# A nanobody loop on the sheet of a PepSY-like domain

The target was a beta-lactamase-inhibitor-like PepSY-like domain-containing protein from a Sphingobacteriales bacterium.

Target sequence: MKSISVLITAGMLALSACAVDSRPVASVQRTKAINKEAMTTFANDFKDATAVSWESEKEFSFAYFILGNEQLVAAYNKDGEHISTSRSIEFSELPLAVSLNLKKRFPNAMRIGSVSEVVFDNYANYYFTIATKKNVFRIKSTADGDMIISERQKILKQQ

Starting nanobody: QVQLQESGGGLVQPGGSLRLSCAASGLTSPVIAMSWYRQAPGKERELVATTRAADGSTQYADSVKGRFTISRDNAKNTVSLQMNSLKPEDTAVYYCNLKLREGFWFVDYWGQGTQVTVSS

In silico complex, binder last:
């Protein structure tokens, strides 16, 4: 709940200690050709961000950064407006509807790694990987638990 | 379809070395970052090392600085973790993580993990 769409910006109440450099966000990114409006909006959105680096592609700007002990990306348009934020969360932090449907549809699956939470256009989507005895599935889900299998790989010659 | 295959784990004595490798295939867009995480029994998963495509920068957990080195072969979409001076505290399942940009955001892909055991 606390790590979902309500905290689209830097409002994460992380309990994790920073395992990397925790320098303040005021450390200036000297990336040329990056939209100054995006950098201003970013600094307001993510005051405690560290290890910030920028990339541009066409008219969009992407900030890669650390907040708490997690890696995040924020995207901005040509006017410096925030488009999306992506981060990793634990499976235990999935919305209840997603967790229940995951357990119902894949009761014996092993959960691989963590979940990618993507907030775009004020909606959160969840991307994650599970493995059964026969398959590795890539799952995309809305917060309401509407899940689709976006990729499936058969497990061959596995123990 | 994106696949991550870790290799190189095993049993090693304290002070020894291992080299983990993670090969990414099925990529449909550029890799933004490749990372290694680890999870010891009863503990939370932690970031060990990361390397970013945009500027080639690397970051390490304090507990592994000076002992571990992350490196990347962009032509093969492979990331490696050279682990030297291994300690019993390094015993964990090590996971490869790939950040792939999809439209205006990124999503993570994770490998299934490779066990590293440092016997005391």
């Amino acid at each position: 709940m606390k790590s979902i769409s309500v905290l689209i910006t830097a409002g994460m109440l992380a309990l994790s200690a920073c395992a990397v450099d925790s320098r303040p966000v005021a450390s200036v990114q000297r990336t040329k050709a990056i939209n100054k409006e995006a950098m201003t909006t970013f600094a307001n959105d993510f005051k405690d961000a560290t290890a910030v680096s920028w990339e541009s592609e066409k008219e969009f700007s992407f900030a890669y950064f650390i907040l708490g002990n997690e890696q995040l990306v924020a995207a901005y348009n040509k006017d410096g407006e925030h488009i999306s934020t992506s981060r990793s969360i634990e499976f235990s932090e999935l919305p209840l509807a997603v967790s229940l449907n995951l357990k119902k549809r894949f009761p014996n699956a092993m959960r691989i790694g963590s979940v990618s939470e993507v907030v775009f256009d004020n909606y959160a989507n969840y991307y994650f990987t599970i493995a059964t005895k026969k398959n590795v599935f890539r799952i995309k889900s809305t917060a309401d638990g509407d899940m689709i299998i976006s990729e499936r790989q058969k497990i061959l010659k596995q123990q | 379809q994106v696949q991550l295959q870790e290799s190189g784990g095993g049993l090693v004595q304290p002070g020894g070395s291992l080299r983990l490798s993670c090969a990414a295939s099925g990529l449909t867009s550029p890799v933004i970052a490749m990372s290694w995480y680890r999870q010891a029994p009863g503990k939370e998963r932690e970031l060990v090392a990361t390397t970013r495509a945009a500027d080639g920068s690397t970051q390490y957990a304090d507990s592994v600085k000076g002992r571990f080195t992350i490196s990347r072969d962009n032509a093969k979409n492979t990331v490696s973790l050279q682990m030297n001076s291994l300690k019993p505290e390094d015993t964990a399942v090590y996971y490869c993580n790939l950040k792939l940009r999809e439209g205006f955001w990124f999503v993570d892909y994770w490998g299934q993990g490779t066990q590293v055991t440092v016997s005391s």

The site lay mostly on target strands, where aromatic and aliphatic residues (Phe60, Phe62, Val73, Ile83, Phe120, Tyr127) were interspersed with serines and joined by charged groups. The binder engaged it through CDR3, with support from its framework and other loops.

All structures and outcomes were computed, not determined by experiment. Numbering is sequential along each chain, without an antibody scheme. Every edit was made in the binder, starting from the best design so far, called the reference.

## 1. S35R, R52Y and F104H

Binder Ser35 in CDR1 had no lasting contact, while Arg52 in CDR2 engaged target Ser53 and Tyr64. Phe104 in CDR3 lay against target Phe60, Ile83 and Phe120, with a backbone hydrogen bond to Ser84.

Under these edits, predicted affinity went down sharply, and no reliable pose emerged. Polar histidine may have suited that hydrophobic patch poorly, though the other edits could also be responsible.

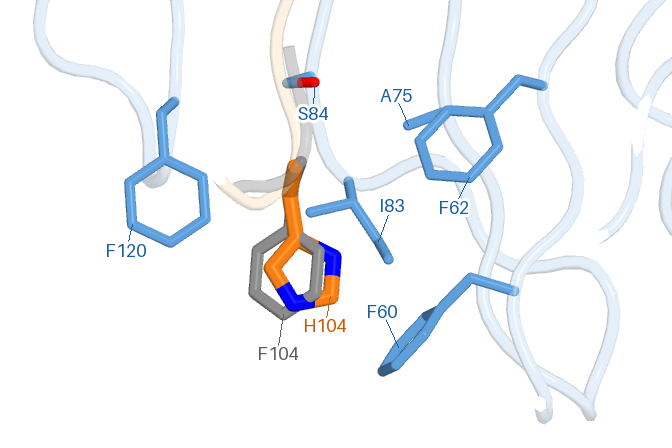
F104H overlaid on the reference pose near target Phe60, Ile83 and Phe120, with the old side chain gray, the new one orange and target residues blue. The close-ups each come from a single predicted structure, whose polar contacts are dashed; the text follows the consensus of the predictions, so the two can differ.

## 2. F104Y, W105D and F106V

Beside binder Phe104, Trp105 covered target Ser84, Val118 and Phe120, and Phe106 met target Val73.

The model indicated greatly impaired binding, with no trustworthy placement. Aspartate would bring a charge to a largely nonpolar surface, a plausible but unisolated cost.

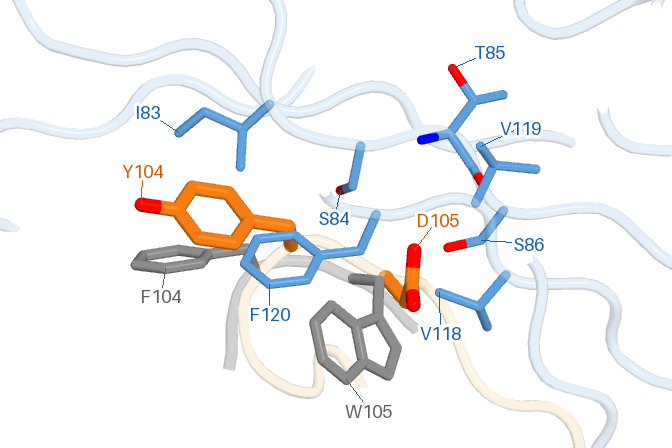
F104Y and W105D overlaid on the reference pose near target Ile83, Val118 and Phe120.

## 3. E102P, G103L and F104L

In CDR3, Glu102 grazed target Tyr127, Gly103 had no stable partner, and Phe104 occupied the hydrophobic patch.

In silico, affinity improved, and this variant became the reference. The pose was different. Binder Leu104 retained target Phe60, Ile83 and the Ser84 backbone bond but lost Phe120, while Pro102 and Leu103 made no persistent contact. These contacts did not explain the gain; a stiffer loop was one possibility.

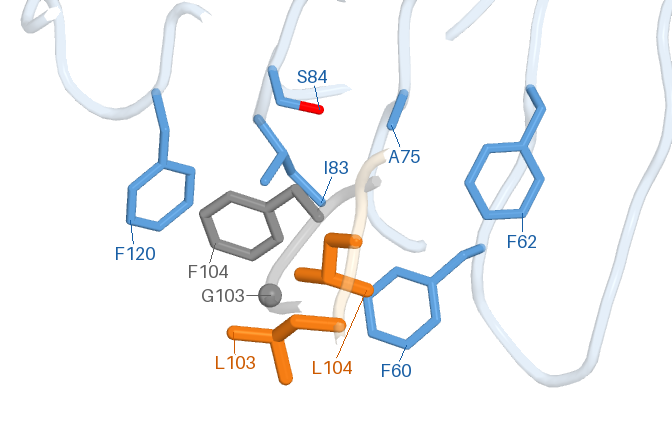
F104L and G103L near target Phe60, Phe62, Ile83 and Phe120.

## 4. T58I, K99G and F106P

Binder Thr58 in CDR2 and Lys99 in CDR3 had no regular target partners. Phe106 now touched target Phe62 and Val73, its backbone bonding to Ser86.

Compared with the reference, the variant showed a large loss of predicted affinity and could not be placed reliably. Glycine and proline both alter backbone freedom, so the loop's shape may have suffered, but no single edit could be blamed.

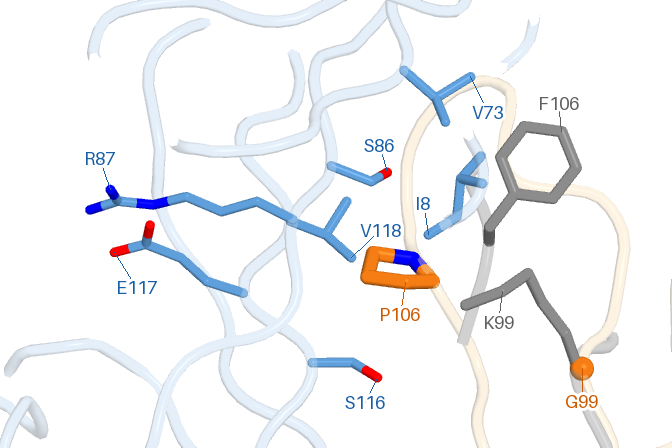
F106P and K99G overlaid on the reference pose near target Val73, Ser86 and Val118.

## 5. W105G and F106P

These edits removed two CDR3 aromatics: Trp105, against target Ser84, Val118 and Phe120, and Phe106, against target Phe62 and Val73.

With them, the binder's modelled hold tightened greatly, and the variant became the reference. The pose shifted: Gly105 only brushed target Val118 and Tyr127, and Pro106 rested on Tyr127. Binder Pro30 reached target Glu57, Arg101 formed a salt bridge with target Glu55, and Pro102 met target Val73. Binder Leu103 now occupied target Phe60 and Ile83 in place of Leu104.

Glycine permits unusual backbone angles and proline restricts them, so together they may have allowed a better-fitting turn. F106P, also present in variant 4, was evidently not beneficial in every setting.

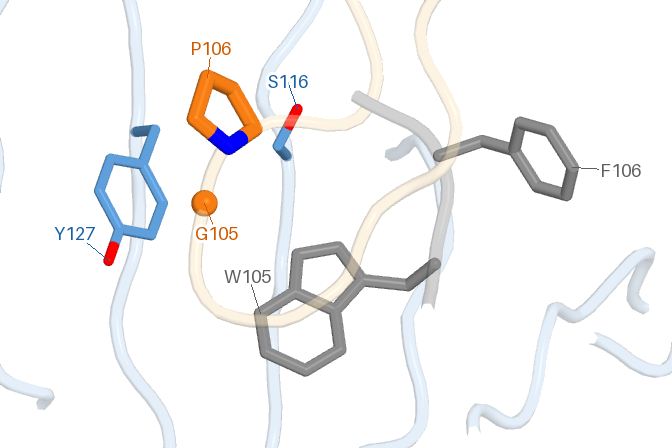
F106P and W105G near target Ser116 and Tyr127, with the old binder overlaid on the new pose.

## 6. G105L and D108S

Both CDR3 residues made only light contact, Gly105 with target Val118 and Tyr127, and Asp108 with target Ser114 and Ser116.

Under these edits, computed affinity fell steeply, and no dependable pose was found. Leucine may have hindered a turn that needed glycine, although losing aspartate could also have mattered.

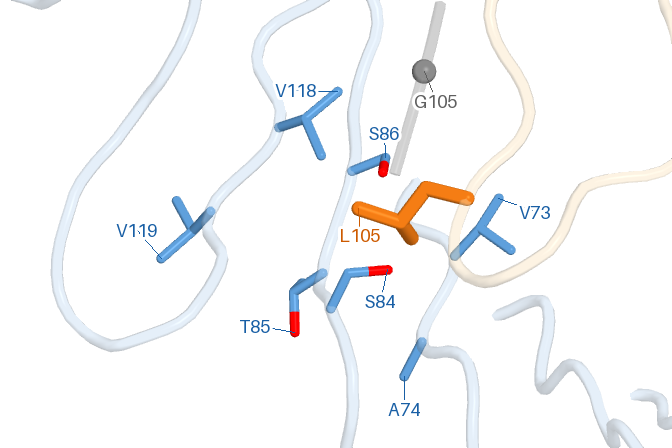
G105L overlaid on the reference pose near target Ser84, Ser86 and Val118.

## 7. L103G and P106T

Binder Leu103 nestled against target Phe60, Phe62 and Ile83, with a backbone bond to Ser84. Pro106 lay on target Tyr127.

Modelling gave severely impaired binding and an uncertain pose. The edits probably removed a hydrophobic anchor and a backbone constraint together.

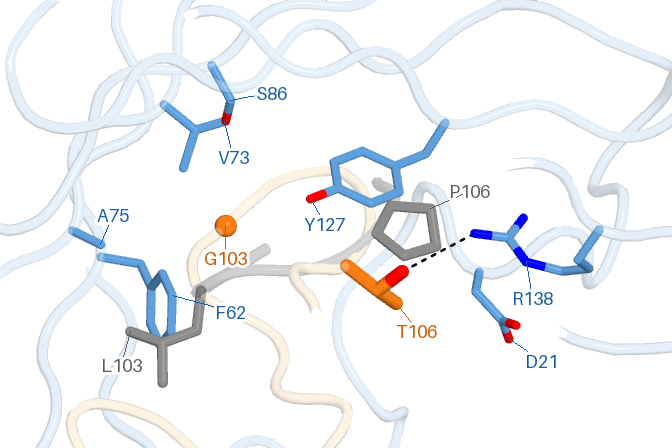
L103G and P106T near target Phe62, Val73 and Tyr127.

## 8. P106H and D108H

Histidines replaced binder Pro106, on target Tyr127, and Asp108, which skimmed target Ser114 and Ser116.

In silico, affinity declined markedly. In a different pose, His106 met target Tyr64 and Val73 and made a backbone bond to Ser86, while the His108 backbone bonded to target Ser116. These new bonds apparently did not compensate for leaving the reference arrangement.

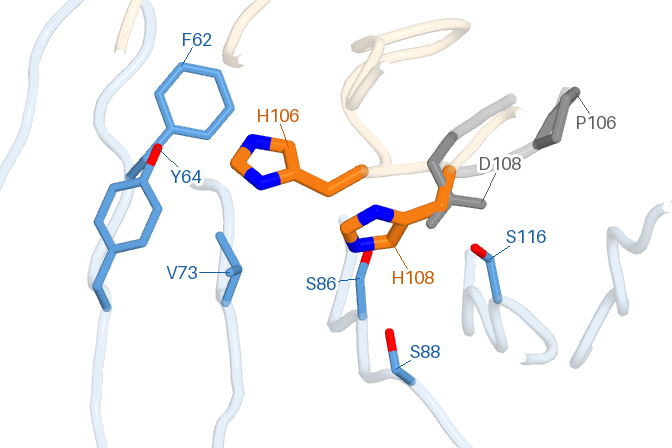
P106H and D108H near target Tyr64, Val73, Ser86 and Ser116, with the old binder overlaid on the new pose.

## 9. G105F and D108N

A ring was added at binder Gly105, beside target Val118 and Tyr127, and the charge was removed from Asp108, near target Ser116.

The variant showed a large predicted loss of affinity relative to the reference. Phe105 settled against target Val118 and Tyr127, and the Asn108 backbone bonded to target Ser116. However, the pose shifted, separating binder Pro102 from target Val73 and Ser86, and Leu103 from target Phe60. Local packing seemingly came at its neighbors' expense.

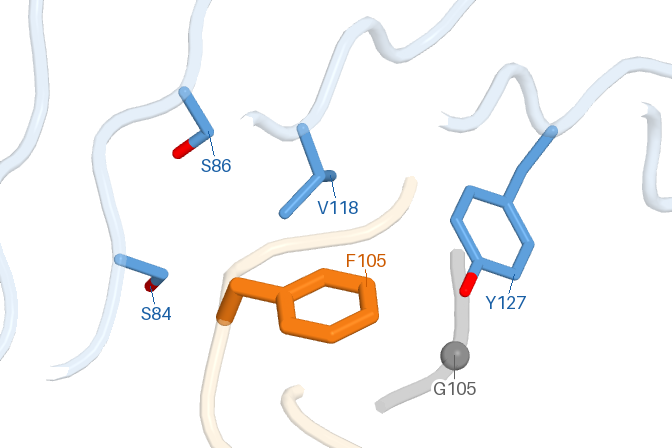
G105F near target Val118 and Tyr127, with the old binder overlaid on the new pose.

## 10. A53F, G105E and P106F

Binder Ala53 in CDR2 had no lasting contact, whereas Gly105 and Pro106 bordered target Tyr127.

With these edits, the predicted hold loosened greatly, leaving no credible pose. Replacing both glycine and proline may have undone the turn; the contribution of A53F was unknown.

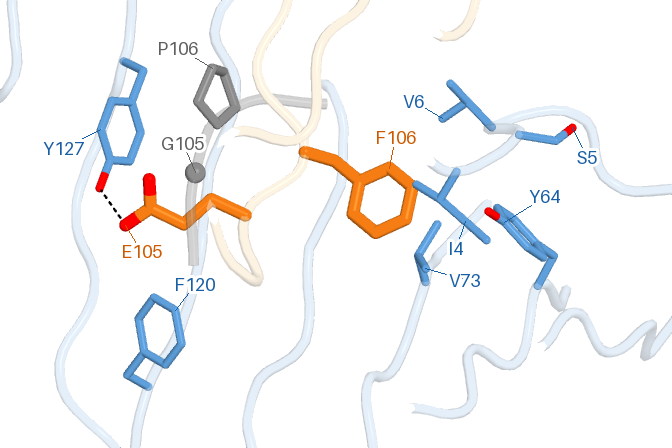
P106F and G105E near target Tyr64, Val73, Phe120 and Tyr127.

## 11. K99P, P102R and G105E

Binder Lys99 had no stable partner, Pro102 sat against target Val73 and Ser86, and Gly105 grazed target Val118 and Tyr127.

Under these edits, modelled affinity went down heavily. Glu105 touched target Tyr127 and formed a salt bridge with Lys140, but neither Pro99 nor Arg102 engaged. The shifted pose also detached framework Val2 and Gln3 from target Glu151 and Gln153. The new charge pair apparently could not offset these losses.

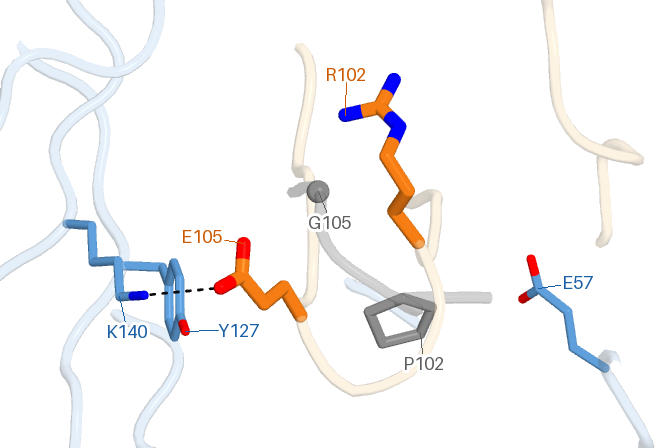
P102R and G105E near target Glu57, Tyr127 and Lys140, with the old binder overlaid on the new pose.

## 12. L103W and Y109L

Binder Leu103 spanned target Phe60, Phe62 and Ile83, while Tyr109, late in CDR3, leaned on target Arg138.

The calculation returned strongly impaired binding. Leu109 kept target Arg138, but Trp103 retained only target Phe60. As the pose shifted, binder Leu104 took over the backbone bond to target Ser84 and Pro102 lost its partners. Tryptophan was perhaps too bulky for leucine's place.

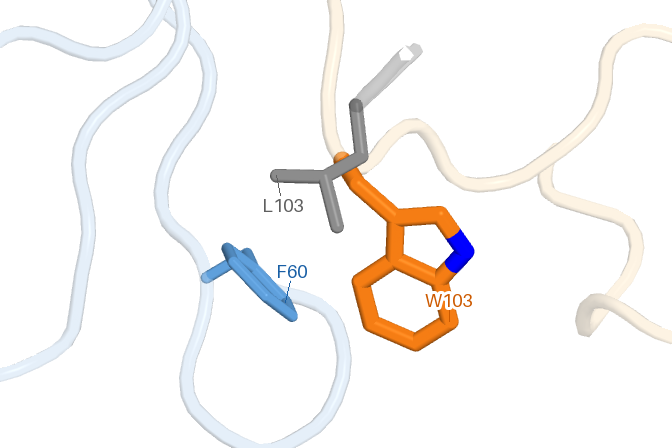
L103W near target Phe60, with the old binder overlaid on the new pose.

## 13. G105W and P106L

The original tryptophan replaced binder Gly105, and leucine replaced Pro106, both next to target Tyr127.

In silico, affinity dropped far below that of the reference. Trp105 covered target Val118, Phe120 and Tyr127, and Leu106 met target Tyr64. Yet binder Pro30 and Pro102 lost contacts in the shifted pose, again suggesting that loop fit outweighed local burial.

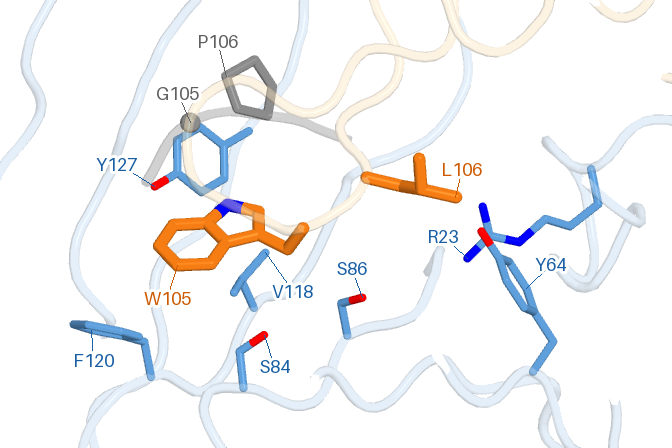
G105W and P106L near target Tyr64, Val118, Phe120 and Tyr127, with the old binder overlaid on the new pose.

## 14. P102S and Y109S

Serines replaced binder Pro102, against target Val73 and Ser86, and Tyr109, against target Arg138.

Compared with the reference, this binder suffered a major loss of computed affinity, and its pose was unresolved. Small polar side chains probably supplied too little packing, and serine would also relax proline's constraint.

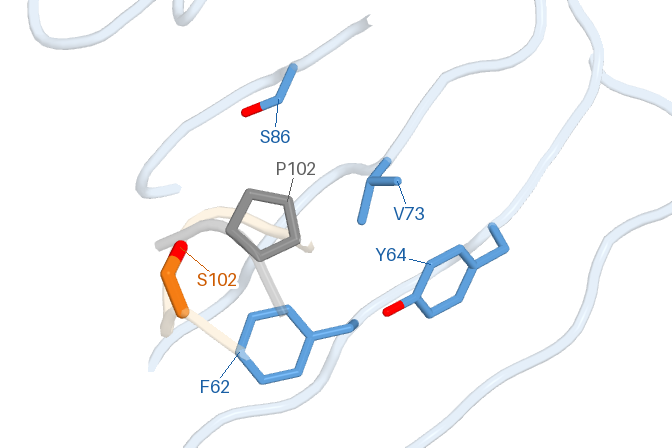
P102S overlaid on the reference pose near target Phe62, Val73 and Ser86.

## 15. L103N, G105M and P106F

These edits changed binder Leu103, on the target's Phe60 patch, and the Gly105–Pro106 pair beside target Tyr127.

With them, the predicted hold slackened greatly. Met105 reached target Val118, Phe120 and Tyr127, and Phe106 reached target Phe62, Tyr64 and Val73. Asn103 merely grazed target Phe120, while Leu104 returned to target Phe60 and Ile83 and Pro102 disengaged. The loop seemed to have slipped toward its earlier arrangement.

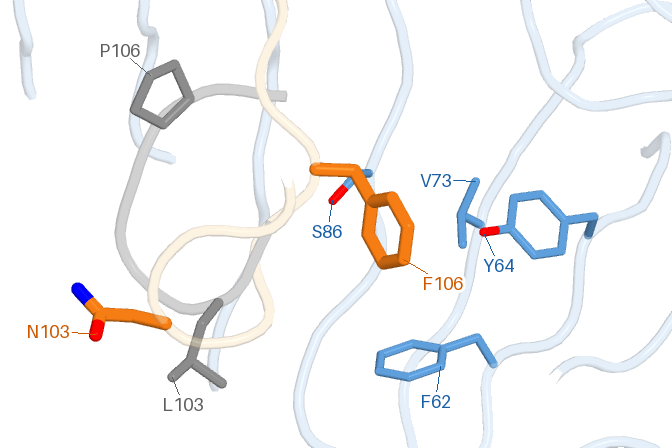
P106F and L103N near target Phe62, Tyr64 and Val73, with the old binder overlaid on the new pose.

## 16. P106V and V107L

Binder Pro106 lay on target Tyr127, and Val107 held target Ser116 through packing and a backbone bond.

Under these edits, predicted affinity went down sharply. The pose shifted, bringing Val106 to target Val73 and Leu107 to target Tyr127, without the Ser116 bond. Binder Pro102 lost its partners and Leu103 left target Phe62. Preserving hydrophobic character apparently did not preserve loop geometry.

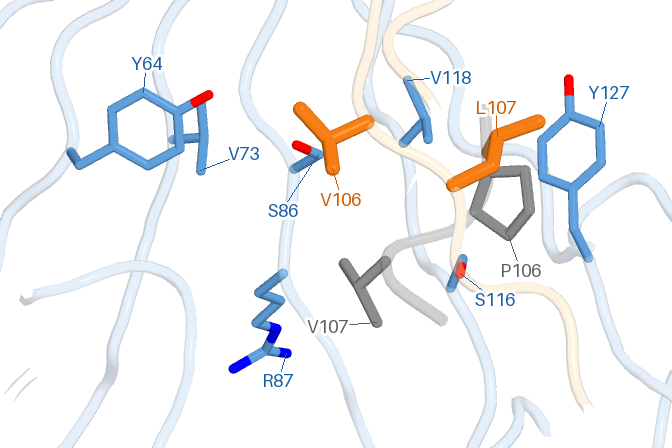
V107L and P106V near target Val73, Ser116 and Tyr127, with the old binder overlaid on the new pose.

## The final design

Variant 5 was the best overall, carrying E102P, G103L, F104L, W105G and F106P. It was confidently modelled and predicted to bind far better than the starting nanobody.

Final sequence: QVQLQESGGGLVQPGGSLRLSCAASGLTSPVIAMSWYRQAPGKERELVATTRAADGSTQYADSVKGRFTISRDNAKNTVSLQMNSLKPEDTAVYYCNLKLRPLLGPVDYWGQGTQVTVSS

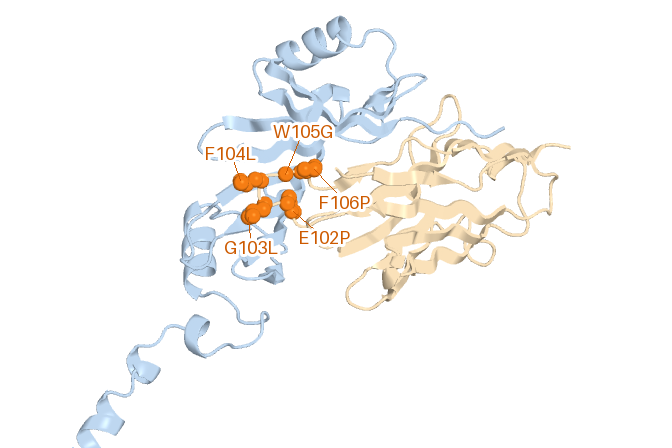
The final complex, with the target pale blue, the binder pale orange and side chains differing from the start as orange spheres.

## What the target wants

The predictions favored a compact, nonpolar CDR3 tip. Binder Pro102 fitted target Val73 and Ser86, Leu103 covered target Phe60, Phe62 and Ile83, and Leu104 met target Phe120. Gly105 and Pro106 appeared to shape the turn beside target Tyr127. Backbone hydrogen bonds joined binder positions 103, 104 and 107 to target Ser84, Tyr127 and Ser116, respectively.

Around this core, binder Arg101 paired with target Glu55 and Glu57, and Arg45 with target Glu90. Binder Tyr109 and Trp110 engaged target Arg138, while the binder's N-terminus held target Glu151 and Gln153.

The predictions disfavored variants that added a side chain at 105, replaced either proline, or made 103 tiny, polar or very bulky. Because edits always came in groups, these preferences remained inferences. The recurring warning was against gaining local contacts while displacing Pro102 and Leu103.